The target is the S4 domain-containing protein YaaA, from the Terrabacteria group.

Target sequence: MTTIKITTAFLTLGQFLKEAGLIDSGGAAKWYLGEHPVTVNGAAEDRRGRKLYPDDQIKVADQTYVIVSA

Starting minibinder sequence: GEEMSAEERRAMRLAGEFFEAQEEYVKIHTEFVAVKGSGDRRALRRLIRRLQRVMRTLRRLAREGDEDAAPFYEELRELLRQIRRQ

Predicted starting complex, target first:
């Protein structure tokens, strides 16, 4: 389980993918989500604009991530 | 296409610009929460200018075919209204 620390109120799923190192550029988020299943708190999510808040769990690429407020 | 088409290259560029717009929106939103109710009119005016710049970008992206830009523009219009009522 990996933590993603944020200083903002939230980040978007696209920003998360870049922060987690799953994409090299933010523009790639749309295509990445079209090819790789993602769940947020156990529910499938494919929108790059989905807002992620502290305590949200994201599962992708056989890894679990948790958003944490810094 | 057999190779990355001009249309595909354009779509990737638009998606990159959309991503950058969302990054700026998140920063503006965060800064607004921090200054809301403070009476700092100069900070609020700066946020309005930044937000309007993002909104212009989103209008252009929507005209160029990005399907997410119009709904996102509406989110920004709502935030702009909230800032202006301070």
């Amino acid at each position: 389980m990996t933590t993603i620390k944020i200083t903002t109120a939230f980040l978007t799923l696209g920003q998360f993918l870049k922060e987690a190192g799953l994409i090299d550029s933010g523009g790639a988020a749309k295509w990445y989500l079209g090819e790789h299943p993602v769940t947020v708190n156990g529910a499938a999510e494919d929108r790059r604009g989905r807002k992620l808040y502290p305590d949200d769990q994201i599962k992708v690429a056989d890894q679990t991530y948790v958003i944490v407020s810094a | 296409g057999e190779e990355m088409s001009a249309e595909e290259r354009r779509a990737m560029r638009l998606a990159g610009e959309f991503f950058e717009a969302q990054e700026e929106y998140v920063k503006i939103h965060t800064e607004f929460v921090a200054v809301k109710g403070s009476g700092d009119r100069r900070a609020l005016r700066r946020l309005i200018r930044r937000l309007q710049r993002v909104m212009r970008t989103l209008r252009r992206l929507a005209r160029e075919g990005d399907e997410d830009a119009a709904p996102f523009y509406e989110e920004l219009r709502e935030l702009l209204r909230q800032i202006r009522r301070q």

All structures and binding changes described here are computational predictions, not experimental observations.

Carrying Ala15Ser, the binder is predicted to bind better than the starting design. Ala15, in the binder's first helix, rests against Gly27 and Trp31 in a target helix. Serine keeps that fit and adds hydrogen bonds to the Gly27 backbone and to target Arg48, while binder Met12 also comes into contact with Gly27. The hydroxyl probably helps because it reaches polar partners with little added bulk. This variant becomes the template, the best design so far and the one on which further mutations are made and judged.

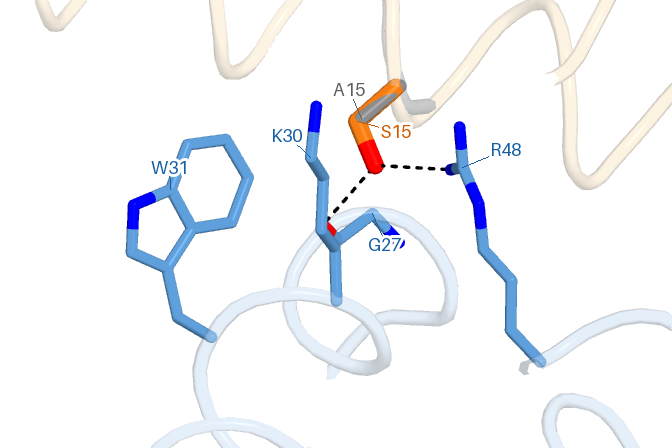
Ala15Ser beside target Gly27, Lys30, Trp31 and Arg48, with the old side chain in gray, the new one in orange and target residues in blue. These views use one predicted model apiece and draw its polar contacts as dashes; the text goes by what most predictions agree on, which may be fewer bonds.

Against the target, the Ser15His variant performs far worse than the template in the prediction. Histidine still hydrogen-bonds to target Arg48, but it gives up the bond to the Gly27 backbone and lies against Lys30 in place of Trp31. The ring seems too large to sit where serine does. A new hydrogen bond from binder Gln22 to target Thr12 and a salt bridge from binder Asp68 to target Lys30 do not make up for it, and Ser15 stays.

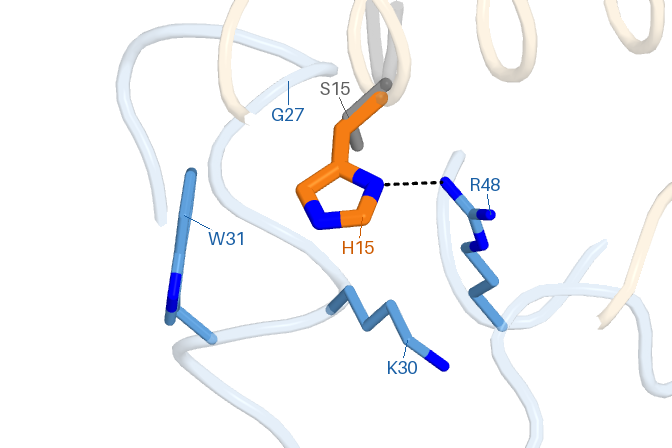
Ser15His with target Gly27, Lys30, Trp31 and Arg48.

With Phe19Met, the binder is expected to bind the target much less readily. Phe19, one helical turn from Ser15, spreads its ring over target Gly14, Gln15, Lys18 and Gly26. Methionine retains the glycines and touches target Arg48, but leaves Gln15 and Lys18. Glycines expose the backbone to a flat ring, and a narrow, flexible chain probably cannot cover the same surface. The template keeps Phe19.

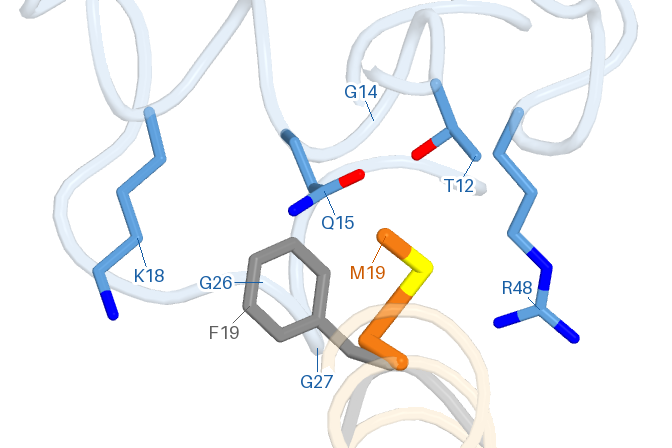
Phe19Met among target Thr12, Gly14, Gln15, Lys18, Gly26, Gly27 and Arg48.

When Gln22Glu is modeled, the stability of the complex is essentially unaffected. Gln22, in the binder's first helix, leans on Thr12 in a target loop. The similarly shaped glutamate holds that contact and adds a hydrogen bond to the threonine. The bond may only repay the cost of drawing a charged group away from water. The mutation is not adopted here.

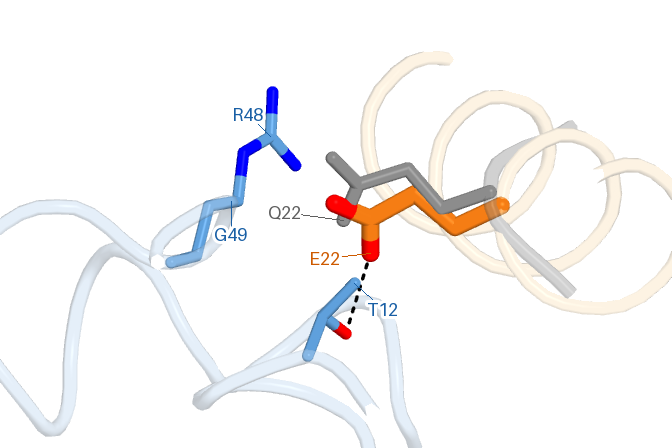
Gln22Glu near target Thr12, Arg48 and Gly49.

If the binder is given Ser15Asp, it will likely bind the target worse. Aspartate forms a salt bridge with target Arg48 and touches Gly27 and Lys30, but loses the hydrogen bond to the Gly27 backbone. Target Trp31 loses contact with position 15 and with binder Ala11 and Met12, although binder Gln22 again bonds to target Thr12. As with histidine, the close fit against the target helix appears to be worth more than what replaces it, so serine is retained.

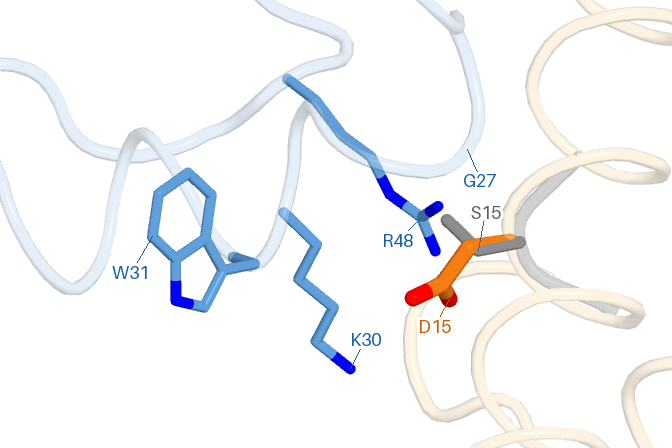
Ser15Asp alongside target Gly27, Lys30, Trp31 and Arg48.

Carrying Phe19Val, the binder is severely impaired in predicted binding relative to the template. The short, branched valine reaches only target Gly26, leaving Gly14, Gln15 and Lys18 uncovered. Binder Glu23 picks up a salt bridge with target Lys18, without rescuing the variant. Together with methionine, this suggests that hydrophobicity alone is not enough and that the ring's breadth matters. Phe19 remains.

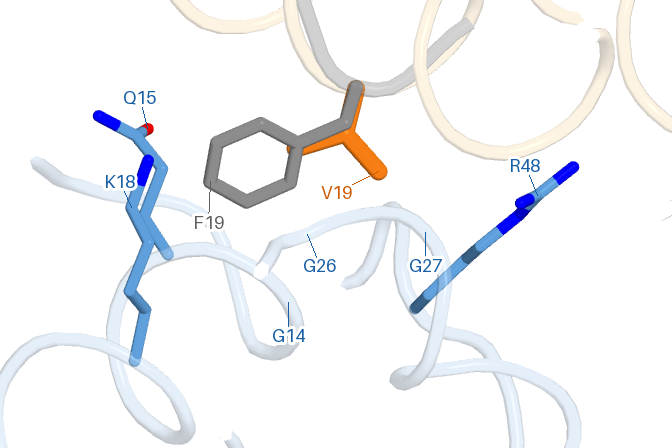
Phe19Val with target Gly14, Gln15, Lys18, Gly26, Gly27 and Arg48.

The Thr30Ile variant is computed to perform far worse against the target than the template does. Thr30, farther along the binder's first helix, touches target Thr8 and hydrogen-bonds to the backbone of the neighboring Ala9. Isoleucine is also branched and still touches Thr8, but it has no hydroxyl and the bond disappears. Leaving that loop backbone without its polar partner is the likely cost. Threonine is kept.

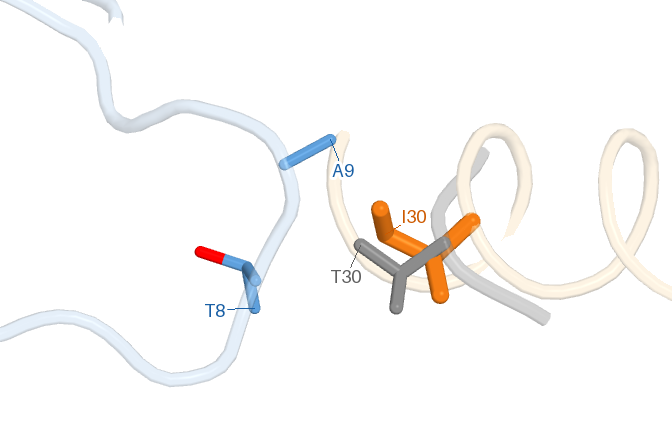
Thr30Ile next to target Thr8 and Ala9.

With His29Tyr, the binder is predicted to bind the target more readily. His29, in the first helix, lies against target Phe10. Tyrosine preserves that contact and extends to Ala9 in the same loop. The larger aromatic ring plausibly buries more of this nonpolar patch. The variant becomes the template, which now carries Ser15 and Tyr29.

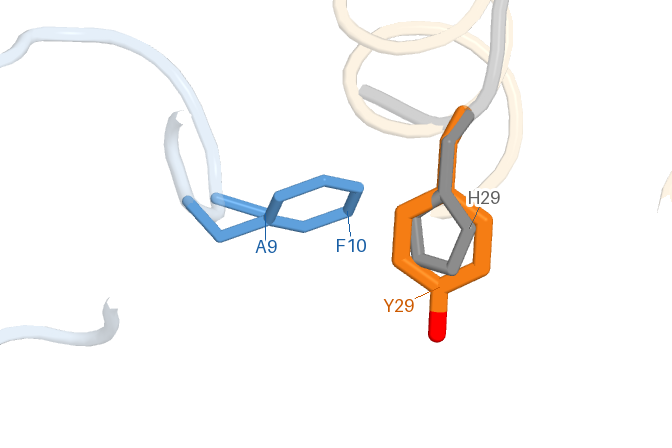
His29Tyr beside target Ala9 and Phe10.

When Asp68Glu is modeled, the complex is destabilized. Asp68, in the binder's third helix, forms a salt bridge with target Arg48. Glutamate keeps the bridge and also lies along the arginine, so the contacts do not explain the decline. The longer chain may cost more to hold in place. The template retains Asp68.

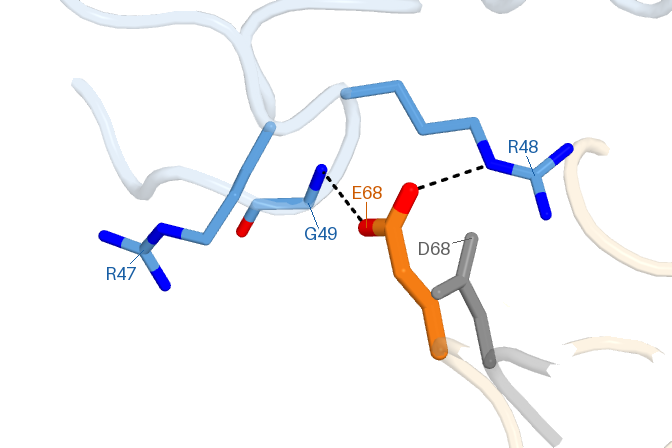
Asp68Glu near target Arg47, Arg48 and Gly49.

If the binder is given Phe19Asn, Val26Phe and Thr30Trp together, it will likely bind far worse. The prediction settles on no reliable arrangement of the two proteins, so the new contacts are unknown. The mutations remove the ring at 19, enlarge the valine that meets target Thr8 and Phe10, and take away the hydroxyl that bonds to target Ala9. Earlier variants make positions 19 and 30 suspect, but the blame cannot be apportioned. None of these changes is kept.

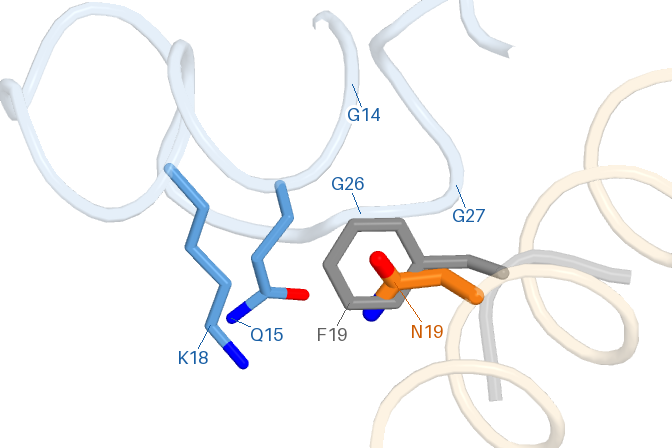
Phe19Asn with target Gly14, Gln15, Lys18, Gly26 and Gly27.

Carrying Phe19His, Val26Thr and Asp68Trp, the binder is greatly impaired in modeled binding, and it sits differently on the target. Of the old ring's partners, His19 keeps only Gln15 and Gly26. Thr26 touches target Thr8 but not Phe10, and Trp68 trades the salt bridge for contact with target Arg47, Arg48 and Gly49. Binder Ser15 moves its backbone-directed hydrogen bond from target Gly27 to Gly26 and, like binder Ala11, leaves target Trp31. With so much altered, no single cause can be identified, and the template stands.

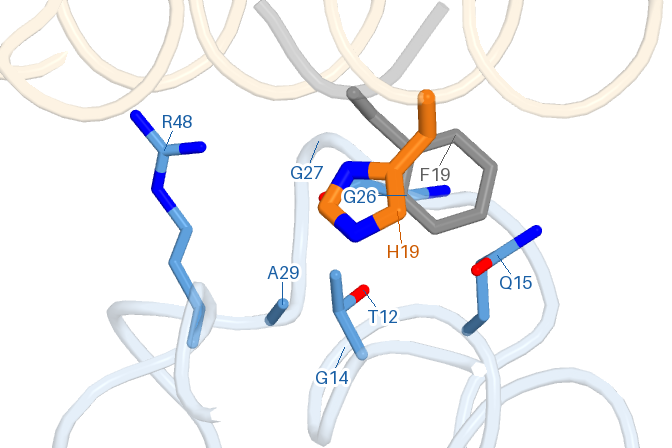
Phe19His among target Thr12, Gly14, Gln15, Gly26, Gly27, Ala29 and Arg48.

The Gln22Glu variant, now made with Tyr29 present, is predicted to perform on par with the template. Glutamate again keeps glutamine's contact with target Thr12 and adds a hydrogen bond to it. The position seems to accept an amide or an acid of this length equally well. Gln22 stays in the template.

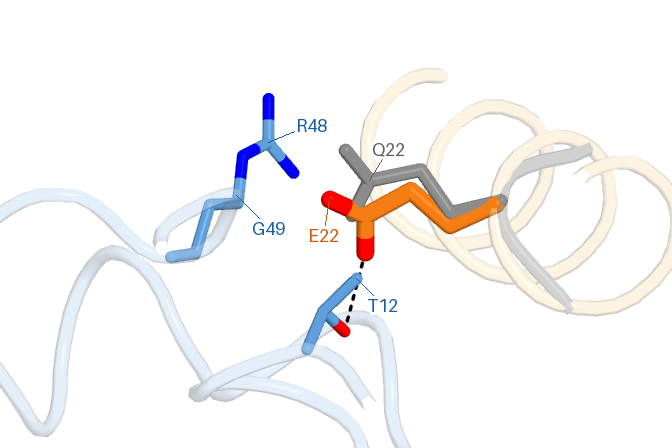
Gln22Glu with target Thr12, Arg48 and Gly49.

With Glu23Lys, the binder is expected to bind the target about as before. Both side chains reach from the first helix to rest against target Gln15. Since reversing the charge makes little difference, this contact probably relies on the aliphatic stretch the two residues share. The mutation is not carried forward.

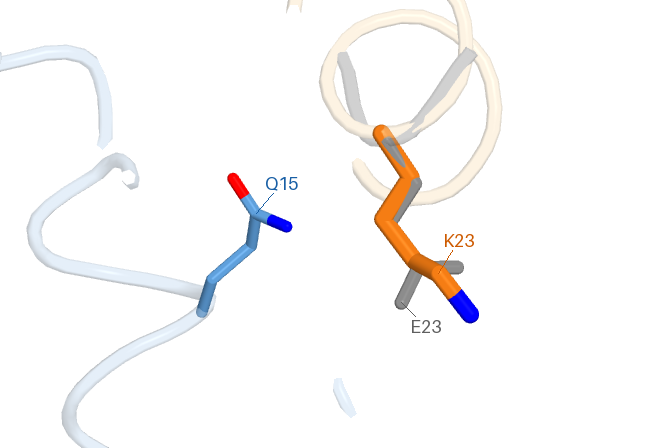
Glu23Lys against target Gln15.

When Ser15Asp, Phe19Tyr and Gln22Tyr are modeled together, the complex is strongly destabilized and the binder shifts position. Asp15 gains a salt bridge with target Arg48 and hydrogen bonds to the backbone of target Ala29 and Lys30, but loses the bond to Gly27. Tyr19 no longer covers target Gly14, while Tyr22 reaches target Phe10 as well as Thr12. Binder Ala11, Met12 and Asp15 all lose touch with target Trp31, echoing Ser15Asp alone, and binder Glu23 leaves target Gln15. Aspartate may therefore explain part of the loss, but the tyrosines' roles are unresolved. The template is unchanged.

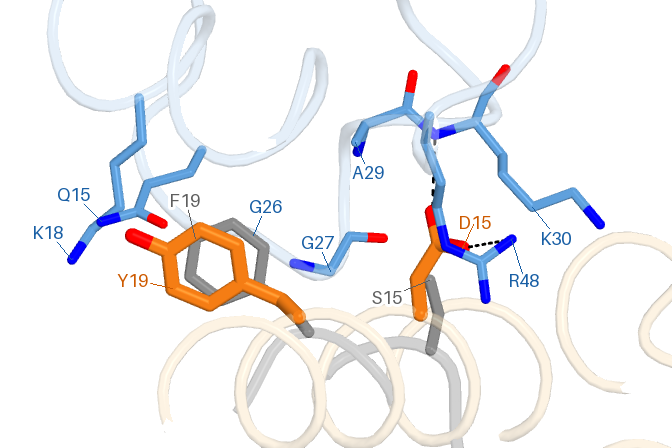
Ser15Asp and Phe19Tyr with target Gln15, Lys18, Gly26, Gly27, Ala29, Lys30 and Arg48.

If the binder is given Ser15His, Gln22His and Thr30Ile, it will likely bind the target far worse. The modeled docking is too uncertain to read contacts from. Ser15His and Thr30Ile are each very damaging alone in the predictions, probably in part through lost bonds to the target backbone, so the result says little about histidine at 22. The variant is set aside.

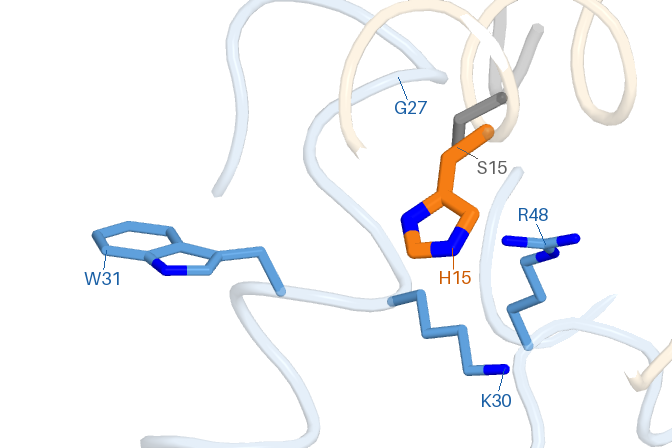
Ser15His near target Gly27, Lys30, Trp31 and Arg48.

Carrying Gln22Glu, Lys27Leu and Asp66Glu, the binder is improved in predicted binding over the template. Glu22 rests on target Thr12, this time without the hydrogen bond. Leu27, in the first helix, just grazes target Thr8, where lysine makes no lasting contact. In a binder loop, Glu66 keeps aspartate's salt bridge with target Arg48 and adds another with Lys30, presumably through its longer reach. Binder Met12 also gains contact with target Ala28, and Ser15 gains a backbone hydrogen bond to target Arg48. Gln22Glu alone is neutral, which points toward the other mutations or the combination, but neither is tested separately. All three are kept.

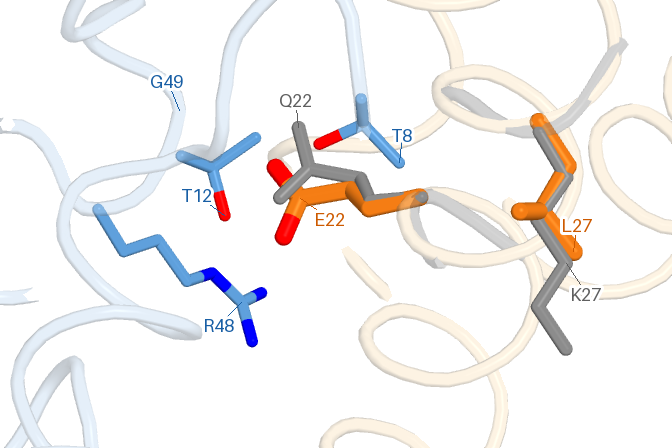
Gln22Glu and Lys27Leu with target Thr8, Thr12, Arg48 and Gly49.

This last variant is the best design overall. It combines Ala15Ser, Gln22Glu, Lys27Leu, His29Tyr and Asp66Glu, and is predicted to bind far better than the starting design, with a confidently modeled interface.

Final minibinder sequence: GEEMSAEERRAMRLSGEFFEAEEEYVLIYTEFVAVKGSGDRRALRRLIRRLQRVMRTLRRLAREGEEDAAPFYEELRELLRQIRRQ

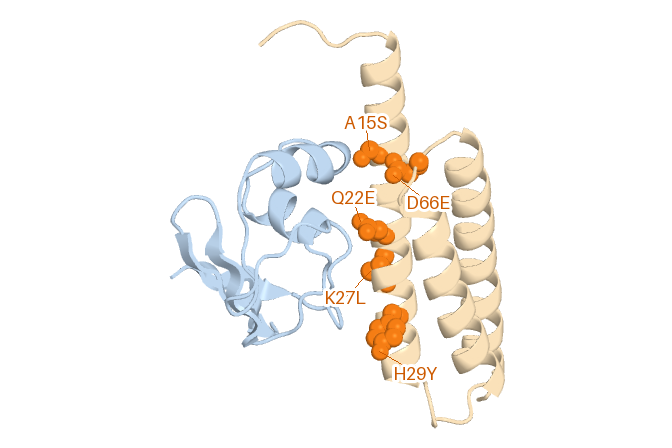
The whole final complex, with the target in pale blue, the binder in pale orange and the side chains that differ from the start as orange spheres.

For this target, the predictions favor a binder helix that fits closely across the glycine-rich helical surface and continues along the loop from Thr8 to Thr12. Binder position 15 does best with serine, small enough to preserve contact with target Trp31, alongside binder Ala11 and Met12, while hydrogen-bonding to target Gly27 and Arg48. Position 19 favors phenylalanine, covering target Gly14, Gln15, Lys18 and Gly26. Farther along, the larger ring of tyrosine is preferred at 29, over target Ala9 and Phe10, and threonine at 30 supplies a hydroxyl to the Ala9 backbone. Binder Tyr25 and Val26 also meet target Phe10, and binder Phe18 meets target Arg48, though none of these is varied alone.

Acidic binder residues complement the target's basic side chains: Glu66 pairs with Lys30 and Arg48, Asp68 with Arg48, and Glu75 with Lys51. There is room for variation at binder position 22, which accepts glutamine or glutamate, and at 23, which accepts glutamate or lysine. The predictions argue against a larger or charged residue at 15, an aliphatic replacement at 19, loss of the hydroxyl at 30 and a longer acid at 68. They also disfavor gaining a salt bridge at the expense of the close fit or a hydrogen bond to the target backbone.